Designing an antibody against an iron-only hydrogenase system regulator

The target is the iron-only hydrogenase system regulator from Eubacteriales, possibly a single domain of it: MRYIMGIQIGDQEQDEKRVKELLSRHGHIIKTRLGLHDNTSTKTTKGLILIEFIKGFDSEIAFMEAELSELPTVEVRQMTFTQ

The starting antibody Fv, numbered sequentially along each chain: VH: EVQLQESGPSLVKPSQTLSLTCSVTGDSVRSRIWSWIRKFPGNKLEYMGYINKDGDAYYHPSLKSRISITRDTSKNQHYLQLSSVTTEDTATYYCANQGLSYWGEGTLVTVSA VL: DIVLTQSPATLSVTPGDSVSLSCRASQSVDDALHWYQQKSHESPRLLIKYTDELHSGIPSRFSGSGSGTDFTLSINSVETEDFGMYFCQQNSGPPITFGGGTKLEIK

Co-folded model of the target and the binder:
């Protein structure tokens, strides 16, 4: 099973700092990280980060998601590829 | 603001299935990952498993053959079932979010003949 | 499974004392070590995340330190409301595990 997490960060310096900190603290379970820039220049978002995780860390991934979900301008979505 | 409340029988006979409900208020059950934890007599905590946002459940290996975690998004509840219980399953059962920052009040389940 | 060993099992102190509680992991958990308090007749309460990050609403007399396999929860000037059980928990490796707990009790 392939697990992709999308992290959309709003225009809040505190939230961006916290997201970067969490990515650092969980760096050992991250297989691939891709930053996407929004060319529409909206002030409601700073960007989107896509993460593919290393297999076998579902519990730690869930803890990371729980921490991200506490951030008021951060939206977290996931995609799971099963077949 | 998220609140969790466990409910179910406090007494279960050996070989029966223990069934507990966690009612969630202040958030949608679909929007988070939910966990079950139990505390044995003697203050030993065991993480039992979780259900993710897609409805897929993951279990502690020692329980895998007899545990089921499910949810009902229309009732905003998630559930624990533990089959073939013995007196060793006597514990206080808690539901929590995956970050373990929101915990239910806990419910004591005694397994006794 | 990653075993977390807490010591001492029981710690008897007078309010106002400062204390340290130990948690040792059987293998490195990086900084993915968290601390919980459970008072009598209450649910567990998250105190410290990621070794040293104080959870929102937790008094500053609580602090955490350590890395890898050796971790410490410190309580500066214990208050009467602090007596109870303290557990460490790791989520670095599956399955998630808890320590056996330290009971903080009045002397």
């Amino acid at each position: 099973m392939r697990y992709i997490m999308g992290i959309q960060i709003g225009d809040q310096e505190q939230d961006e700092k916290r997201v970067k900190e969490l990515l650092s603290r969980h760096g050992h379970i991250i297989k691939t990280r891709l930053g996407l820039h929004d060319n529409t220049s909206t002030k409601t978002t700073k960007g989107l980060i896509l993460i593919e995780f290393i297999k076998g860390f579902d519990s730690e991934i869930a803890f990371m998601e729980a921490e991200l979900s506490e951030l008021p301008t951060v939206e977290v979505r996931q995609m799971t590829f099963t077949q | 603001e998220v609140q969790l409340q466990e409910s179910g029988p406090s007494l279960v006979k050996p070989s029966q299935t223990l069934s507990l409900t966690c009612s969630v208020t202040g958030d949608s059950v679909r929007s988070r990952i939910w966990s079950w934890i139990r505390k044995f007599p003697g203050n030993k905590l065991e993480y039992m498993g979780y259900i993710n946002k897609d409805g897929d459940a993951y279990y502690h290996p020692s329980l895998k053959s007899r545990i089921s975690i499910t949810r009902d998004t229309s009732k905003n509840q998630h559930y624990l079932q533990l089959s073939s219980v013995t007196t060793e399953d006597t514990a206080t059962y808690y539901c929590a979010n995956q970050g373990l920052s929101y915990w239910g009040e806990g419910t004591l389940v005694t397994v006794s003949a | 499974d990653i075993v977390l060993t807490q010591s001492p099992a029981t710690l008897s102190v007078t309010p106002g004392d400062s204390v340290s509680l130990s948690c040792r992991a059987s293998q490195s958990v990086d900084d993915a070590l968290h601390w919980y308090q459970q008072k009598s007749h209450e649910s567990p309460r998250l105190l410290i995340k990621y070794t040293d990050e104080l959870h929102s609403g937790i008094p500053s007399r609580f602090s955490g330190s350590g890395s890898g396999t050796d971790f410490t929860l410190s309580i500066n000037s214990v208050e009467t409301e602090d007596f109870g059980m303290y557990f460490c928990q790791q989520n670095s490796g599956p399955p998630i595990t808890f320590g056996g707990g330290t009971k903080l009790e009045i002397k």

All structures and binding outcomes here are computed predictions, not measurements.

1. Heavy-chain Gly99, in CDR-H3, only grazes target Phe63 and Ala66. Would one expect G99R to bind less well than the starting design, our first reference? Prediction: No, comparable binding is expected. Arg99 rests against target Glu70 and the antibody takes a different pose, with no net benefit. The reference stays.

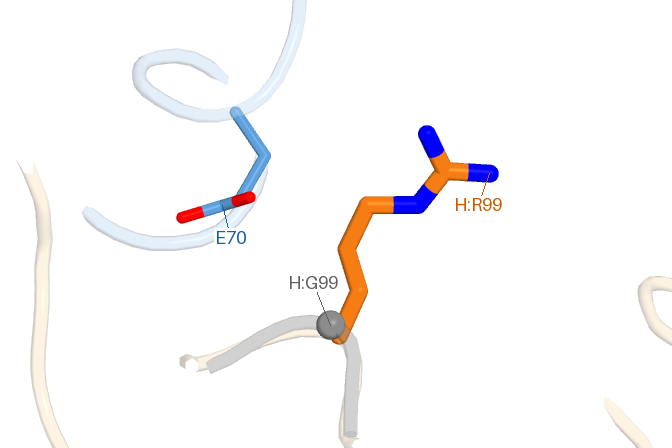
Heavy-chain G99R near target Glu70, with the old binder laid onto the new pose; the old side chain is gray, the new one orange and target residues blue. In every panel, a dashed line is a polar contact in that particular model; the discussion ignores those that don't recur across predictions.

2. Light-chain Asp30, in CDR-L1, makes only faint contact with target His28. Can the D30F candidate outbind the reference? Prediction: Yes, it can. Phe30 packs against His28, probably because an aromatic ring offers the imidazole a broader surface than a short carboxylate does. Around target Phe63, light-chain His34 and Tyr50 come into contact, while heavy-chain Gln98, heavy-chain Leu100 and light-chain Ile96 let go. D30F is carried forward.

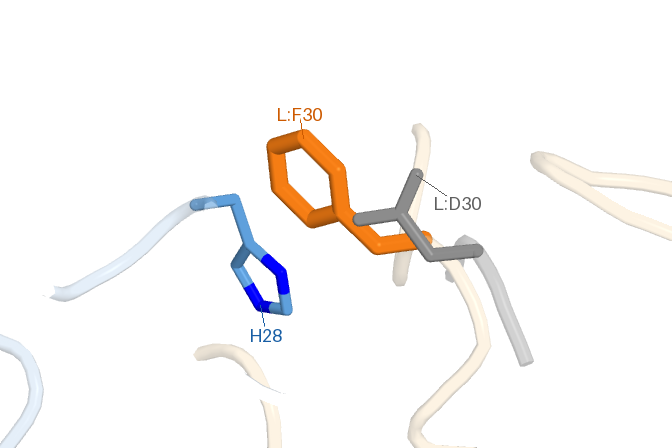
Light-chain D30F beside target His28.

3. Light-chain Ser92, in CDR-L3, just brushes target Phe57 and Glu60. Does S92H reduce affinity? Prediction: No, affinity seems to increase. His92 lies against Phe57 and hydrogen bonds to Glu60, and light-chain Asp31 is no longer close to that like-charged glutamate. A ring bearing polar nitrogens plausibly suits this mixed aromatic and acidic patch. S92H joins the reference.

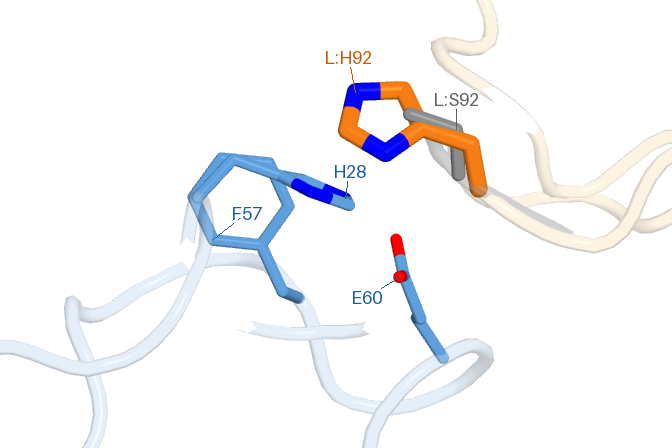
Light-chain S92H with target His28, Phe57 and Glu60.

4. Light-chain Asp31, in CDR-L1, forms a salt bridge with target Arg25. Does D31N make the antibody a less effective binder? Prediction: No, it is about equally effective. Asn31 packs against Arg25 and hydrogen bonds to its backbone, which may make up for the lost charge pair. The reference keeps Asp31.

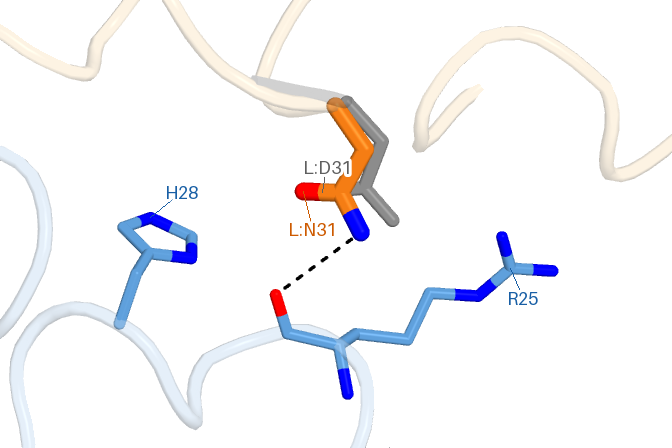
Light-chain D31N with target Arg25 and His28.

5. D31P replaces the same light-chain aspartate, the partner of target Arg25. Put plainly, does it help or harm binding? Prediction: It harms binding badly. Pro31 contacts target His28, light-chain Phe30 loses its hold there, and light-chain Tyr50 loses its backbone hydrogen bond with Arg25. Since asparagine is tolerated, the missing charge is unlikely to be the whole cause. Proline's rigid ring, with no hydrogen to donate, probably unsettles the loop. The substitution is dropped.

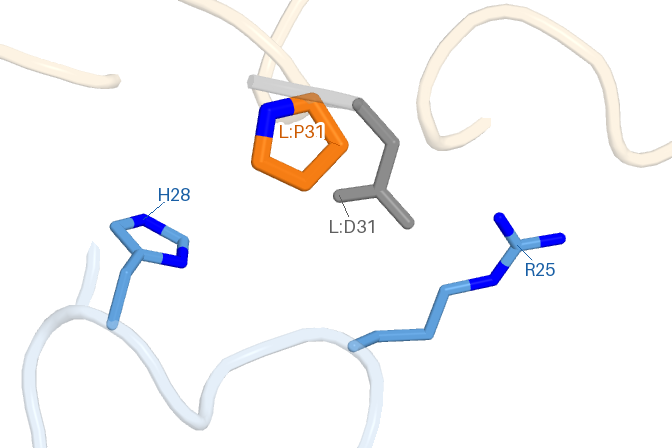
Light-chain D31P with target Arg25 and His28.

6. Heavy-chain Tyr102, in CDR-H3, hardly reaches target Glu70. Is the Y102N candidate better, worse or tied? Prediction: Tied. Asn102 has no stable target contact, though heavy-chain Arg32 gains a hydrogen bond to the backbone of target Ser69. The tyrosine apparently contributes little at this edge, and the reference is unchanged.

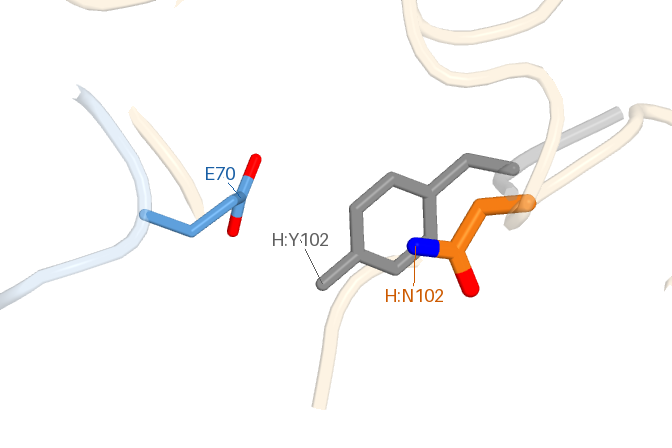
Heavy-chain Y102N and target Glu70.

7. Light-chain Glu53, in CDR-L2, forms salt bridges with target Arg18 and Arg25 while sitting near the like-charged Glu67. Would one expect E53W to bind less well than the reference? Prediction: Yes, much weaker binding is expected. Trp53 packs against target Arg18, Glu21, Leu22 and Arg25 and hydrogen bonds to Glu21, but the salt bridges are gone. Light-chain Tyr50 also leaves target Phe63, and light-chain Asn91 loses its backbone hydrogen bond with target Ser59. Added packing seems a poor substitute for an acid between these arginines, so Glu53 stays.

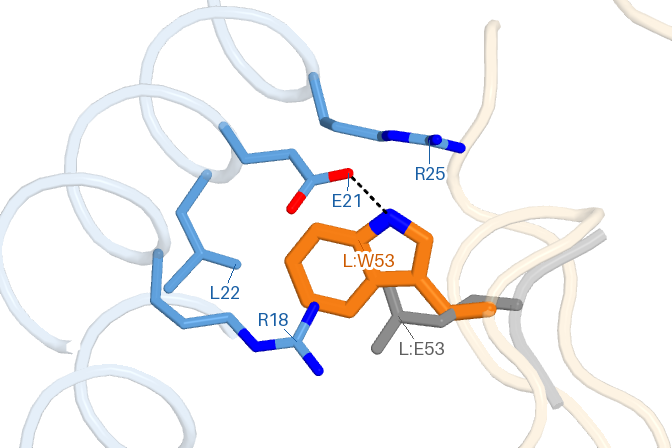
Light-chain E53W with target Arg18, Glu21, Leu22 and Arg25.

8. Heavy-chain Lys53, in CDR-H2, makes a salt bridge with target Glu65 and a hydrogen bond with Ser69. Can the K53E candidate outbind the reference? Prediction: No, it falls short. The new glutamate loses both interactions and puts a negative charge beside Glu65, likely turning attraction into repulsion. The lysine is retained.

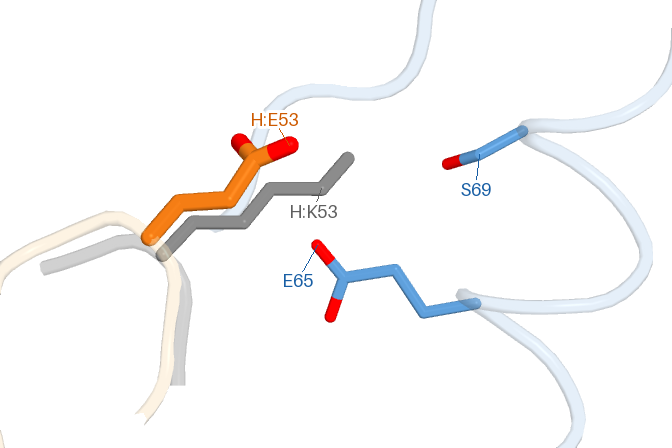
Heavy-chain K53E with target Glu65 and Ser69.

9. Light-chain Tyr50, in CDR-L2, packs against target Leu22, Arg25, His26, Phe63 and Glu67, with a hydrogen bond to His26 and a backbone hydrogen bond with Arg25. Does Y50L reduce affinity? Prediction: No, affinity seems steady. Leu50 keeps only the backbone bond and the contact with Phe63, which suggests that these matter more than the tyrosine's wider reach. With nothing gained, the reference stands.

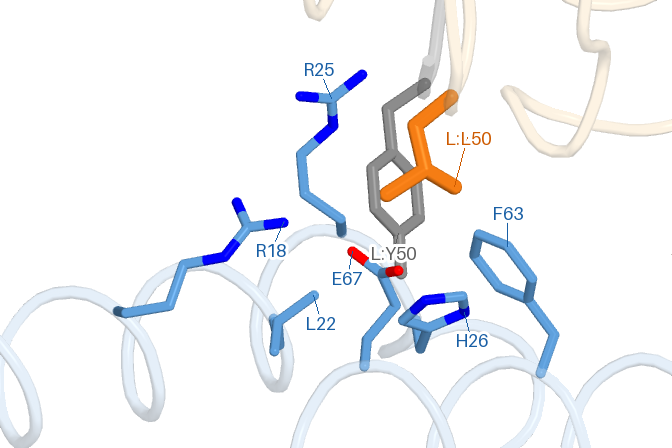
Light-chain Y50L with target Arg18, Leu22, Arg25, His26, Phe63 and Glu67.

10. Heavy-chain Tyr50, in CDR-H2, sits against target Ala62. Does Y50L on this chain make the antibody a less effective binder? Prediction: Yes, less effective. Leu50 finds no lasting contact, and light-chain Asn91 and Ile96 both lose their interactions with target Ser59. Leucine may be too short to fill the space opposite the small alanine and support its neighbours. It is not adopted.

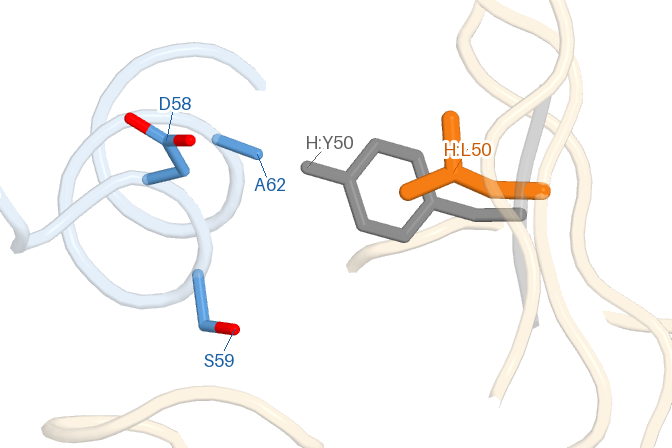
Heavy-chain Y50L with target Asp58, Ser59 and Ala62.

11. Y50N replaces light-chain Tyr50, which touches target Leu22, Arg25, His26, Phe63 and Glu67. Does it help or harm binding? Prediction: It does considerable harm. Asn50 keeps the backbone bond and packing with Arg25 and hydrogen bonds to Glu67, but it misses Phe63. Light-chain His34 also leaves Phe63, which heavy-chain Gln98 and Leu100 now touch, and light-chain Asn91 loses its bond with target Ser59. Given the tie with leucine, this position probably needs a hydrophobic surface facing Phe63. Tyr50 remains.

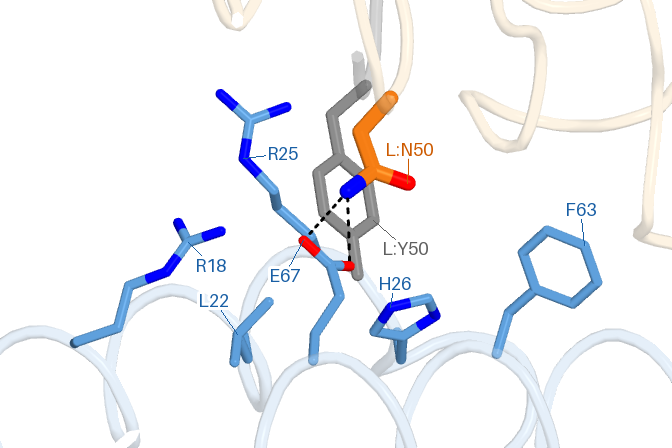
Light-chain Y50N with target Arg18, Leu22, Arg25, His26, Phe63 and Glu67.

12. Heavy-chain Gln98, in CDR-H3, lies against target Ala62 and Ala66. Is the Q98L candidate better, worse or tied? Prediction: Worse. The pose changes, and Leu98 contacts target Ala66 and Glu70. A nonpolar side chain may be a poor neighbour for that acid, but the altered pose makes the cause uncertain. The reference keeps Gln98.

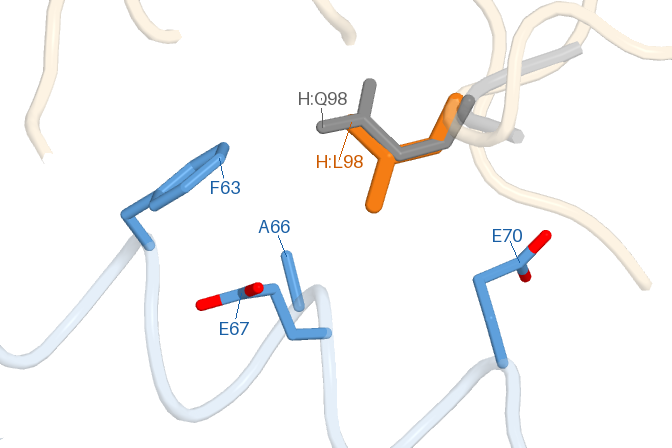
Heavy-chain Q98L with target Phe63, Ala66, Glu67 and Glu70, the old binder laid onto the new pose.

13. Y50F removes the hydroxyl from heavy-chain Tyr50, the residue against target Ala62. Would one expect it to bind less well than the reference? Prediction: No, similar binding is expected. In a different pose, Phe50 packs against target Ala62, Phe63 and Ala66. Set beside the leucine result, this hints that the ring matters more than the hydroxyl. The reference is unchanged.

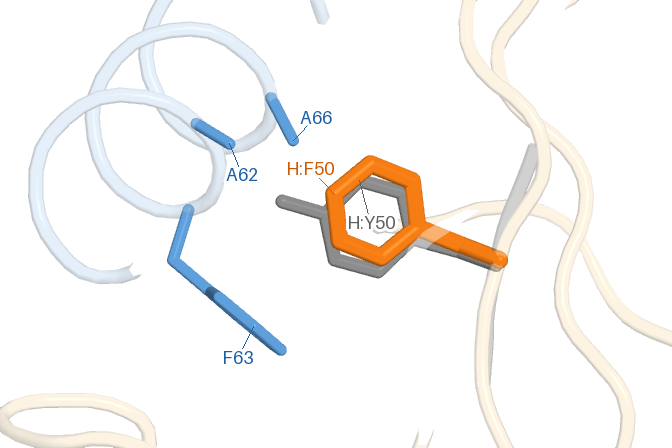
Heavy-chain Y50F with target Ala62, Phe63 and Ala66, the old binder laid onto the new pose.

14. E53Y replaces light-chain Glu53, the salt-bridge partner of target Arg18 and Arg25. Can this candidate outbind the reference? Prediction: No, it falls far short. Tyr53 merely skims target Gln14. Light-chain Lys49 stops packing against target Glu67, and light-chain Ile96 replaces His34 against target Phe63. As with tryptophan, losing the acid is the likely problem, though aromatic bulk could also contribute. Glu53 is kept.

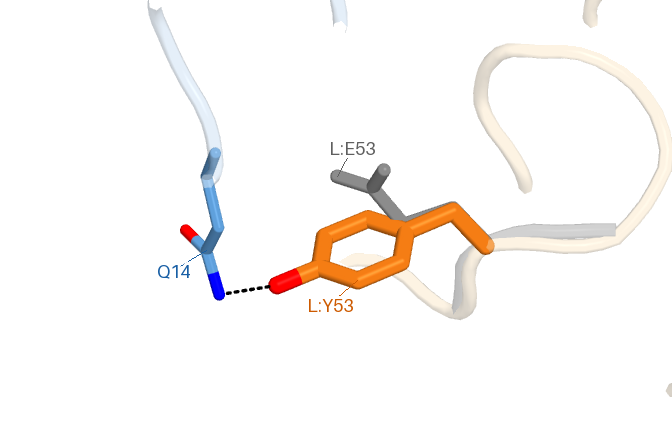
Light-chain E53Y and target Gln14, with the old binder laid onto the new pose.

15. Heavy-chain Tyr58, in CDR-H2, has no consistent target contact in the reference. Does Y58H reduce affinity? Prediction: No, affinity appears to hold. The histidine lightly touches target Asp58, and light-chain Asp31 gains packing against target Arg25. This position seems peripheral, and the substitution is not carried forward.

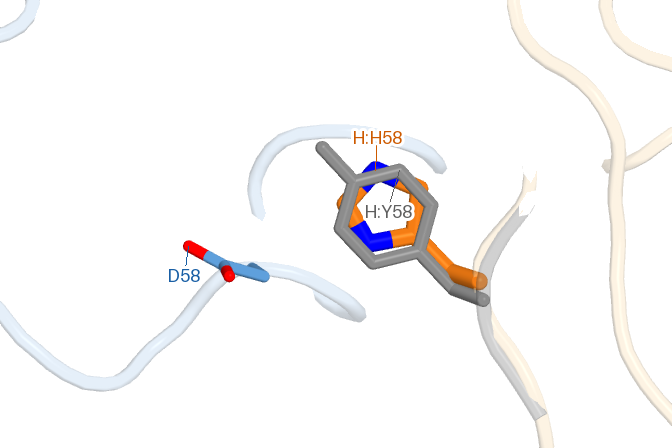
Heavy-chain Y58H and target Asp58.

16. Heavy-chain Asn97, in CDR-H3, scarcely contacts target Glu70. Does N97R make the antibody a less effective binder? Prediction: No, more effective. Arg97 forms a salt bridge with Glu70, while heavy-chain Arg32 and Tyr50 gain hydrogen bonds to the backbones of target Ser69 and Asp58, respectively. The long, positive side chain probably bridges a gap that asparagine cannot. Placement seems to matter, since arginine at heavy-chain position 99 reached Glu70 without a salt bridge or a gain. N97R enters the reference.

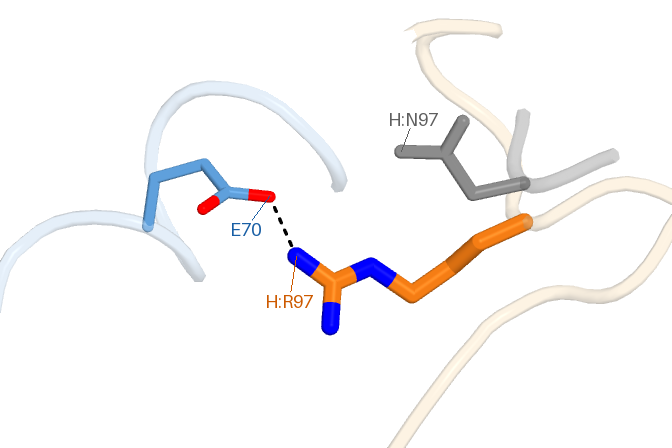
Heavy-chain N97R and target Glu70.

The best design combines light-chain D30F and S92H with heavy-chain N97R. It has a confidently modelled interface and is predicted to bind far better than the starting antibody.

Its sequence is: VH: EVQLQESGPSLVKPSQTLSLTCSVTGDSVRSRIWSWIRKFPGNKLEYMGYINKDGDAYYHPSLKSRISITRDTSKNQHYLQLSSVTTEDTATYYCARQGLSYWGEGTLVTVSA VL: DIVLTQSPATLSVTPGDSVSLSCRASQSVFDALHWYQQKSHESPRLLIKYTDELHSGIPSRFSGSGSGTDFTLSINSVETEDFGMYFCQQNHGPPITFGGGTKLEIK

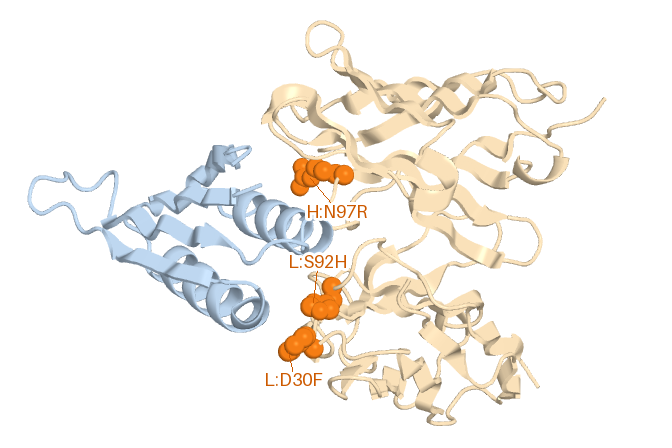
The whole final complex, with the target pale blue, the binder pale orange and side chains that differ from the start as orange spheres.

For this target, the predictions favor matching the charges along its helices. Target Arg18 and Arg25 call for an acid at light-chain 53, while Glu65 and Glu70 call for lysine at heavy-chain 53 and arginine at heavy-chain 97. Light-chain 31, also facing Arg25, accepts aspartate or asparagine.

They also favor tyrosine or leucine at light-chain 50 against target Phe63, an aromatic ring at heavy-chain 50 against Ala62, and glutamine over leucine at heavy-chain 98 beside Ala66. Phenylalanine at light-chain 30 suits target His28, and histidine at light-chain 92 suits Phe57 and Glu60. Heavy-chain 58 and 102 appear more forgiving.

The predictions argue against aromatics at light-chain 53, an acid at heavy-chain 53, proline at light-chain 31, a small polar residue at light-chain 50 and leucine at heavy-chain 50. The modelled gains all come from giving a weakly engaged position a side chain that reaches and complements its target neighbour.